# A minibinder against a halobacterial DUF1684 protein

The surface covered by this binder, on a DUF1684 domain-containing protein from Halobacteria, ran from a helix bearing glutamates and a phenylalanine, across aromatic residues on strands, to several loops, one of them strongly acidic. The 75-residue binder met it with three helices and the loop joining the first two.

Target sequence: MSDDYAERLRANRREKDEFFAEHPQSPIPPEHREGFAGLDYFEPNPDYRVEATVTVHDDPEPVEMETTASNPVRYLRIVTFAFEVGGDEHTLAGYRQEGDDGAIFVPFRDKTTGQQTYHNGRYMELEPDGELADGDAVTIDFNLAYCPFCAYSETFSCPLPPEENWLEIVVPAGEKTPDIE

Starting binder: SREAAEKAGTLAKDLVNELVHRPPKWDDPAAREEYRLGIYALRRKHERLEREGASEEEFWALMDEMQALVKRFAQ

The two are predicted to dock like this:
């Protein structure tokens, strides 16, 4: 593992802690910011930076994602990522809402969900440099997995990972359940 | 400084990406659509500010705009 990668990741995490603790736009309710001691993470783990092969869905199917507090939100399944962890094959679907040309949304669960990590799953975003084509390779970096804002405040309504994105493995990378009261 | 502007720009990017997935708690399709389009507009503004090498203050102002939008739809 590169020491530069781990240091860069830790620095980004410290900057997020500062934002959460101090900024008016923090998802931490103002009454809890004085007690906010930072977010919890697994140690940087290069084994969970994986290369994935992309399948692009030219006529993407809609997915109605359930949410924590409101009616489902409609997404389009635009890609499927195939990758290996520990020599075994896995997949994750990636989504966008209609009319969205931004990052690819990858909500997921794994075997840490409800144990070390937030019980409603975690999120990743992928920002490829250009349009993806079938067979392209992309990096999925689980060390960048983060908790939805709903983990910090009941004022948010957040999409729940579809069952197709429930990984049957432990992914000990990224953000853990926050210690917020 | 340029370093401070880069940090603020990264925070603004992270915030707007999170807000894309935050529908209002109210189950009103029109409100959800208006919020969604507003957030997309702010993301496009962030992309423009990044291309232009905007100042730290400009990224903080953008994050204030995000707060105003969220507050308008938090009811």
């Amino acid at each position: 593992m590169s020491d530069d990668y781990a240091e860069r990741l830790r620095a980004n995490r410290r900057e997020k802690d500062e934002f959460f603790a101090e900024h008016p736009q923090s998802p931490i309710p103002p009454e809890h910011r004085e007690g906010f001691a930072g977010l919890d993470y697994f140690e940087p783990n290069p084994d969970y930076r994986v290369e994935a092969t992309v399948t692009v869905h030219d006529d993407p199917e809609p997915v109605e994602m359930e949410t924590t507090a409101s009616n489902p939100v409609r997404y389009l399944r635009i890609v499927t990522f195939a990758f290996e962890v520990g020599g075994d094959e896995h997949t994750l679907a990636g989504y966008r809402q209609e009319g969205d040309d931004g990052a690819i949304f990858v909500p997921f669960r794994d075997k840490t969900t409800g144990q070390q990590t937030y019980h409603n799953g975690r999120y990743m975003e992928l920002e490829p440099d250009g349009e993806l084509a079938d067979g392209d390779a992309v990096t999925i970096d689980f060390n960048l997995a983060y908790c939805p804002f709903c983990a910090y405040s009941e004022t948010f309504s957040c999409p729940l990972p579809p069952e197709e994105n429930w990984l049957e493995i432990v992914v000990p990378a990224g953000e853990k359940t926050p210690d917020i009261e | 400084s340029r370093e401070a502007a880069e940090k603020a720009g990264t925070l603004a990017k992270d915030l707007v990406n999170e807000l894309v997935h935050r529908p209002p708690k109210w189950d009103d399709p029109a409100a959800r659509e208006e919020y969604r389009l507003g957030i997309y507009a702010l993301r496009r503004k962030h992309e423009r500010l990044e291309r232009e090498g905007a100042s730290e203050e400009e990224f903080w102002a953008l994050m204030d705009e995000m707060q105003a939008l969220v507050k308008r739809f938090a009811q």

Every structure and outcome here was computed, and none was checked by experiment. Each step mutated the parent, meaning the best binder so far, and was judged against it.

## The binder's loop and first helix

In step 1, R22S was predicted to leave affinity much higher, and the variant became the parent. In the binder's loop, arginine had lain against target F149, F156 and C158, whereas serine kept only F149. Although a few other contacts went too, binder P23 and K25 gained backbone-to-backbone hydrogen bonds with target S157 and T155. The smaller side chain probably let the two main chains pair.

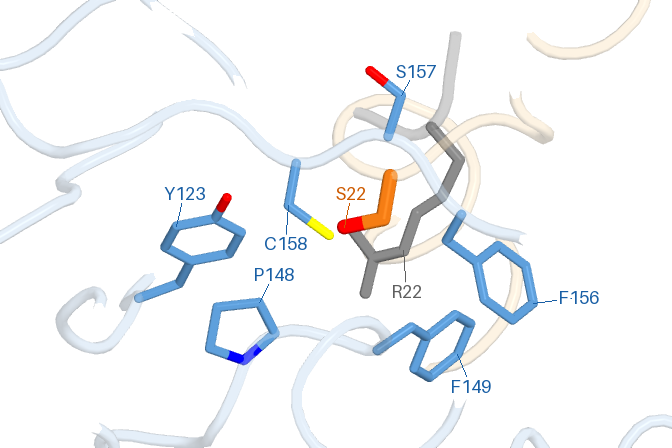
R22S is shown near target F149, F156 and C158, with the old side chain gray, the new one orange and target residues blue. Each close-up shows one of several predicted models, with close polar atoms joined by dashes; some don't hold up in repeat predictions, and the text doesn't count them.

Carrying L15F/E18Q/P24V, the modelled complex of step 2 appeared less stable than the parent. On helix 1, F15 kept target F149 but exchanged F19 and Q25 for P27, while Q18 retained glutamate's aromatic partners. In the loop, V24 settled against target T155. No single mutation could be blamed.

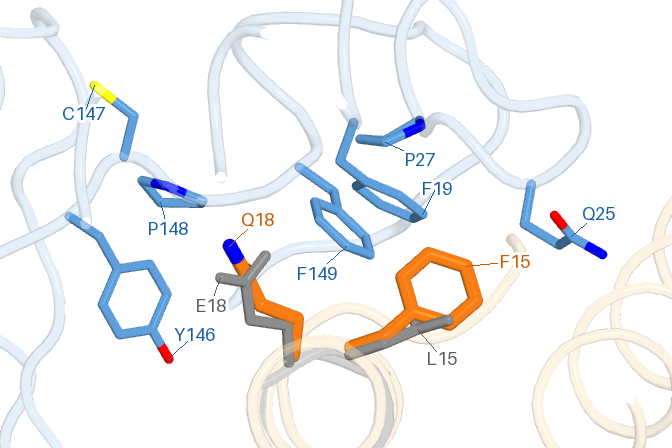
E18Q and L15F are shown with target F19, Q25, P27, Y146 and F149.

In step 3, L11F/E18D/P23K was predicted to weaken binding. On helix 1, F11 reached target E15 as well as F19, and D18 gained a hydrogen bond to target Y146. Binder K23 preserved proline's backbone bond. The cost may have lain nearby, where binder K7 lost its salt bridge to target E15 and binder L15 left target Q25.

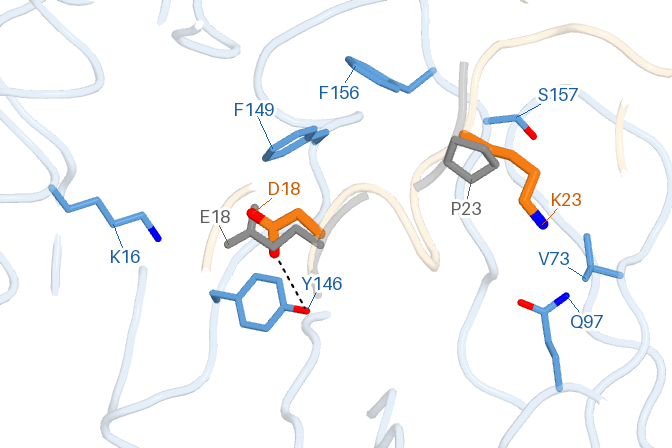
E18D and P23K are shown with target Y146, F149 and S157.

The binder bearing K25M/Y40W/R43K, in step 4, was expected to hold the target less well than the parent. Methionine kept the loop's backbone pairing but could not replace lysine's hydrogen bond to the backbone of target E154. On helix 2, W40 stayed against target D100, while K43 lost arginine's salt bridges to target D100 and D101. Either polar loss could have contributed.

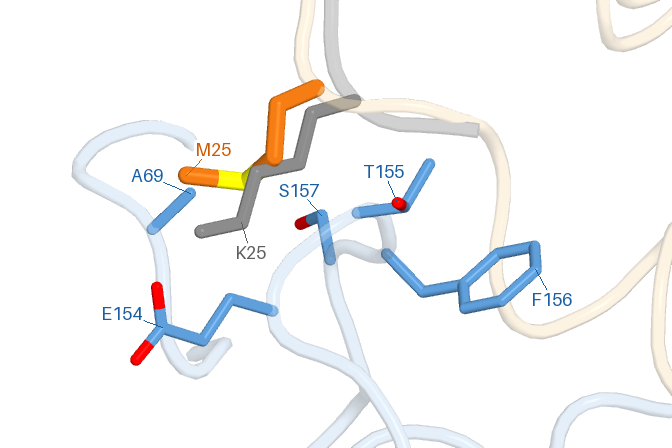
K25M is shown with target A69 and E154 through S157.

Step 5, K7I/L11Q/H46F, seemed to leave predicted affinity about where it was, so the parent stayed. Binder I7 still touched target E15, though without a salt bridge, and Q11 still rested on target F19. Position 46, on helix 2, made no lasting contact with either side chain.

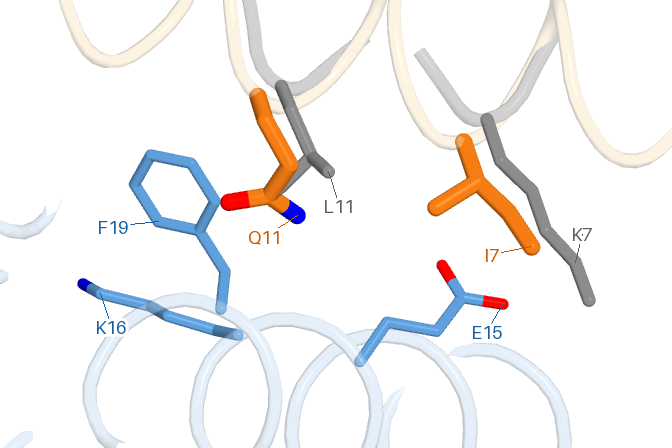
L11Q and K7I are shown with target E15, K16 and F19.

## The second helix and the neighboring loop

With T10R/R36F/Y40L in step 6, the modelled complex appeared more stable, and this variant became the parent. On helix 1, R10 formed a salt bridge to target E15 where threonine had made no lasting contact. On helix 2, F36 lay against target Q97, giving up arginine's hydrogen bond to the E98 backbone, and L40 took over tyrosine's contact with target D100. Both the charge pair and the new packing may have helped, but neither was tested alone.

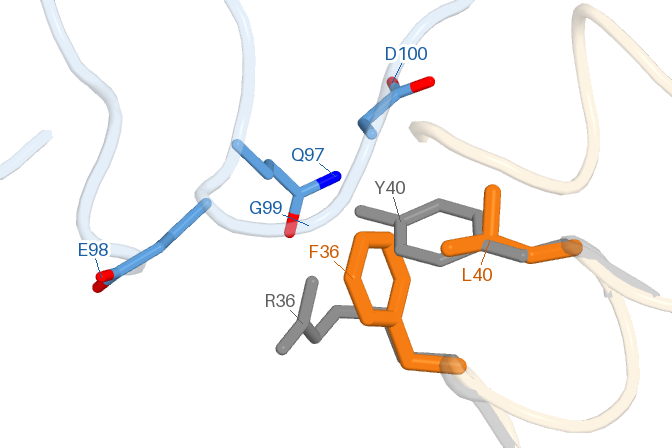
Y40L and R36F are shown with target Q97 through D100.

In step 7, K25S/F36Q/M63Y was predicted to weaken binding greatly. Binder S25 kept the backbone pairing but lost lysine's bonds to target E154 and its packing along T155, F156 and S157. Binder Q36 only grazed target Q97, while Y63, on helix 3, added target Q25 to its contact with F19. Serine was plausibly too short to cover the target's loop, although the other mutations may have shared the cost.

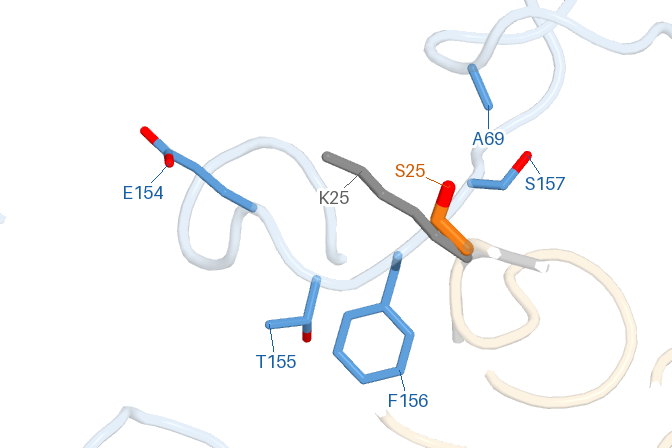
K25S is shown with target E154, T155, F156 and S157.

The binder bearing H21V/P23W/W26F, in step 8, was predicted to stick about as well as the parent and was not kept. At the end of helix 1, V21 lost histidine's hydrogen bond to target Y75 but nestled among Y75, F105 and Y123. In the loop, W23 reached target V73, while F26 let go of target N71. Gains and losses may have cancelled.

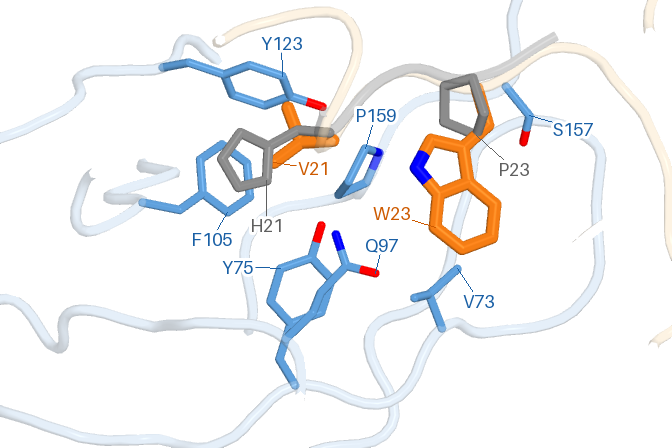
H21V and P23W are shown with target V73, Y75, F105 and Y123.

## Helical contacts around the loop

In step 9, M63L left computed affinity essentially where it was and was set aside. This helix 3 side chain moved from target F19 to Q25, suggesting that either contact served about equally.

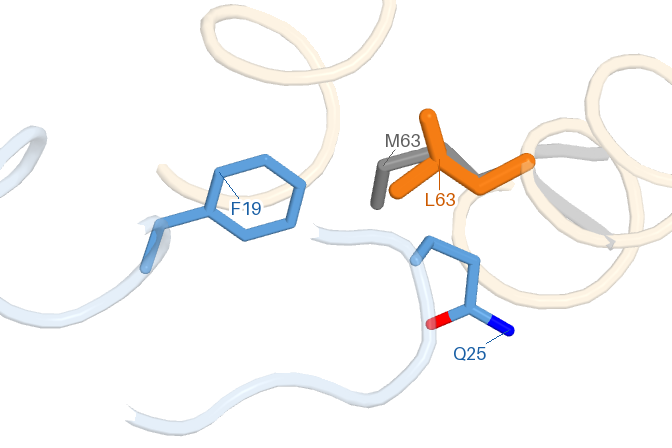
M63L is shown with target F19 and Q25.

Carrying L11V/R32E/R43I, the modelled complex of step 10 appeared far less stable than the parent. Binder V11 still met target F19, but helix 2 lost the hydrogen bond from R32 to target Q97 and the salt bridges from R43 to target D100 and D101. Binder V20, K25 and W26 also lost contacts, so the disturbance seemed to spread into the loop.

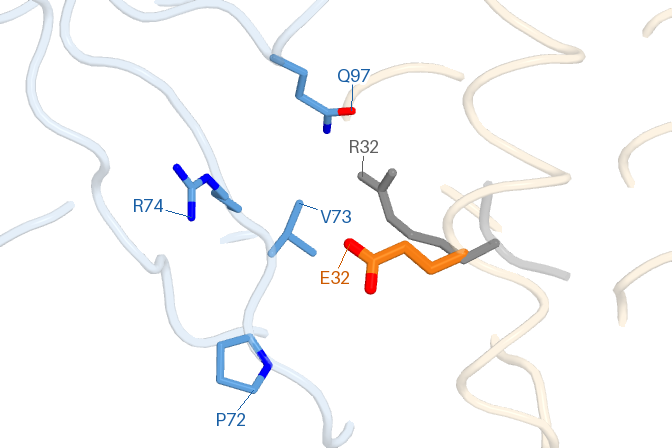
R32E is shown with target P72, V73, R74 and Q97.

In step 11, K7T/L15M/K25H was predicted to leave binding about unchanged, and the parent stayed. Binder T7 traded a salt bridge with target E18 for a hydrogen bond to E15, and M15 added contact with target F19. Binder H25 lost the salt bridge to target E154 but still lay along that loop and hydrogen-bonded to the E154 backbone. Methionine and serine had both lacked that bond, which may explain the difference.

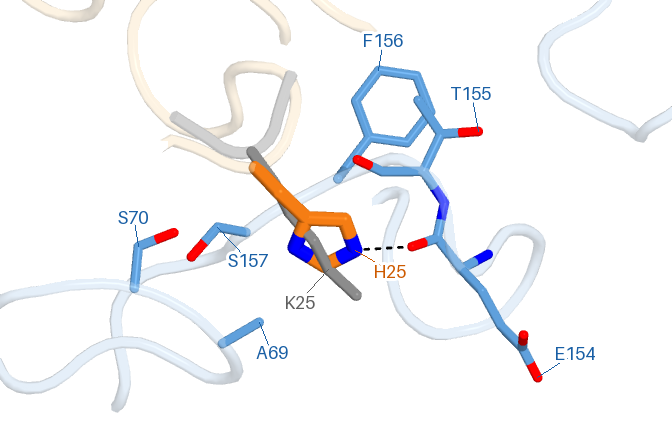
K25H is shown with target A69, E154, T155 and F156.

The binder bearing K13R/F36R/W60E, in step 12, was expected to hold on about as well as the parent and was not carried forward. On helix 1, R13 lost the salt bridge to target E127. Binder R36 touched target Q97 and regained the bond to the E98 backbone. On helix 3, E60 replaced tryptophan's packing against target F19 and H23 with a hydrogen bond to H23. The new polar contacts perhaps offset the losses.

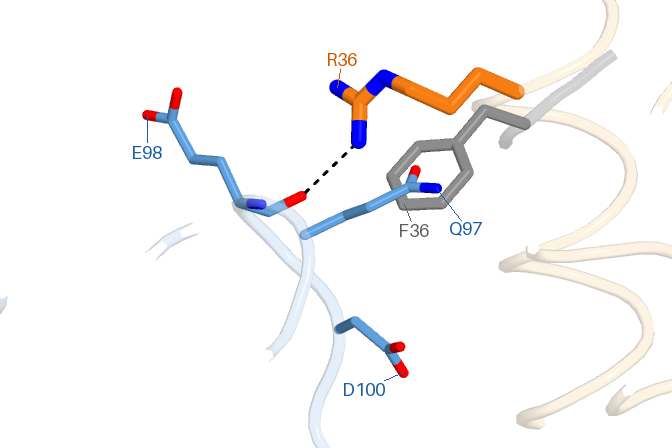
F36R is shown with target Q97, E98 and D100.

## The target's aromatic patch and acidic loop

Step 13, S22N, seemed to leave predicted affinity where it was, so serine stayed. In this parent, serine only brushed the target, whereas asparagine rested on target F149 and hydrogen-bonded to its backbone. A modestly larger residue apparently fitted, without evident benefit.

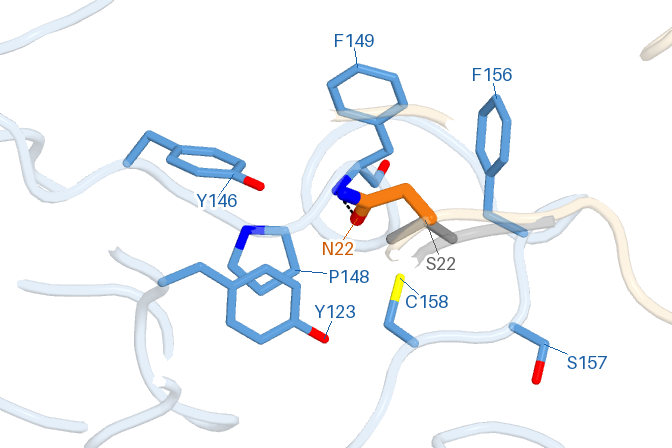
S22N is shown with target Y123, F149, F156 and C158.

With K7R/E18V/S22Y in step 14, the modelled complex appeared much less stable than the parent. Binder R7 and V18 kept their predecessors' partners. Binder Y22 pressed against target Y123, F149, F156 and C158, but the backbone pairing with target S157 and T155 disappeared. That pairing had also been absent with arginine here, which pointed to bulk at position 22 as the likely cause.

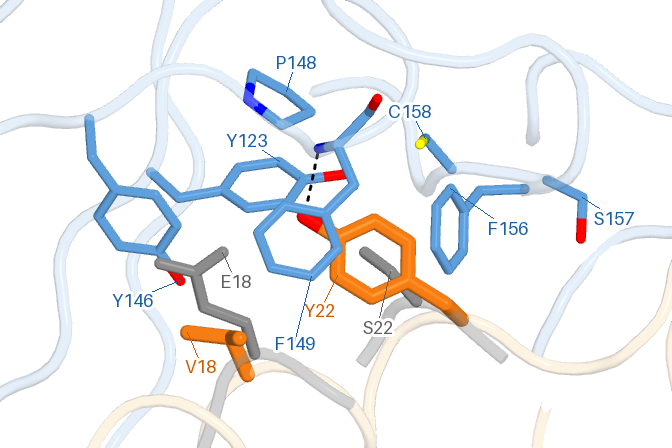
S22Y and E18V are shown with target Y123, Y146, F149, F156 and C158.

In step 15, E18N/R43E/Q67G was predicted to strengthen binding, and the variant became the parent. Binder N18 kept target F149 but lost Y146, and G67, on helix 3, nearly lost touch with target Q25. Binder E43 placed a negative charge beside target D100 and D101, where salt bridges had been. Binder L15, N17 and K25 gained some packing, but the contacts did not readily explain the improvement.

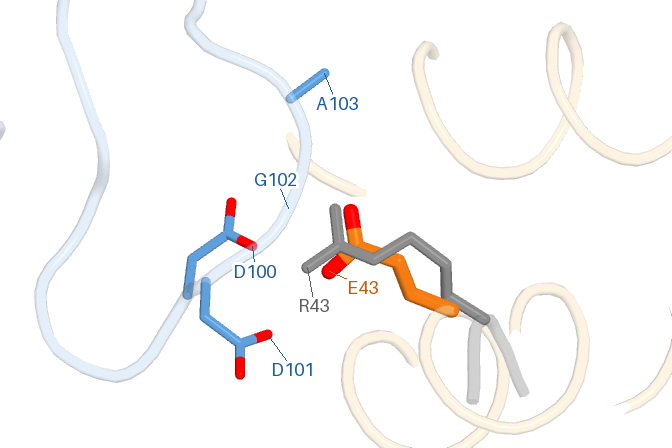
R43E is shown with target D100, D101, G102 and A103.

## What this target wants from a binder

The best design combined R22S, T10R/R36F/Y40L and E18N/R43E/Q67G, and was predicted to bind far better than the start.

Final binder: SREAAEKAGRLAKDLVNNLVHSPPKWDDPAAREEYFLGILALERKHERLEREGASEEEFWALMDEMGALVKRFAQ

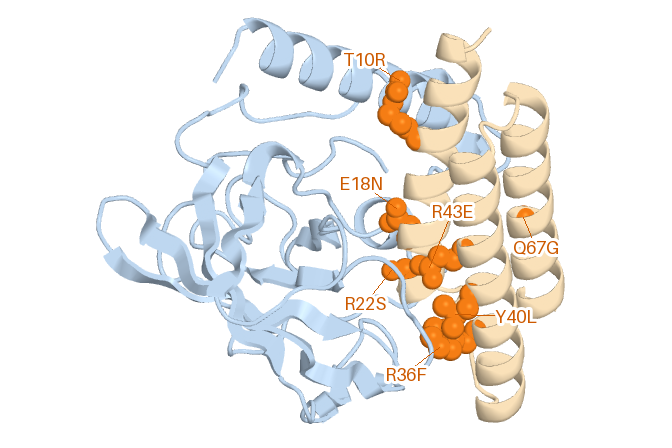
The whole final complex is shown with the target pale blue, the binder pale orange and side chains that differ from the start as orange spheres.

Most clearly, the predictions favored a small residue at binder position 22, serine or asparagine, with the backbone at positions 23 and 25 paired to target S157 and T155. At position 25 they favored lysine or histidine, which could both lie along the target's loop and donate a hydrogen bond.

Around that core, the favored design covered target F19 and F149 with hydrophobic L11, L15 and M63, and set H21 against target Y75 and F105. Its K7 and R10 paired with glutamates on the target's helix, and its R32 and F36 engaged target Q97. Support for these choices came mostly from grouped mutations, and several tolerated substitutes.

The predictions argued against arginine or tyrosine at binder position 22 and, less directly, against serine or methionine at 25 and glutamate at 32. They did not require a positive charge at 43, despite the acidic loop opposite, nor did they reward extra side-chain contacts when the backbone pairing was lost.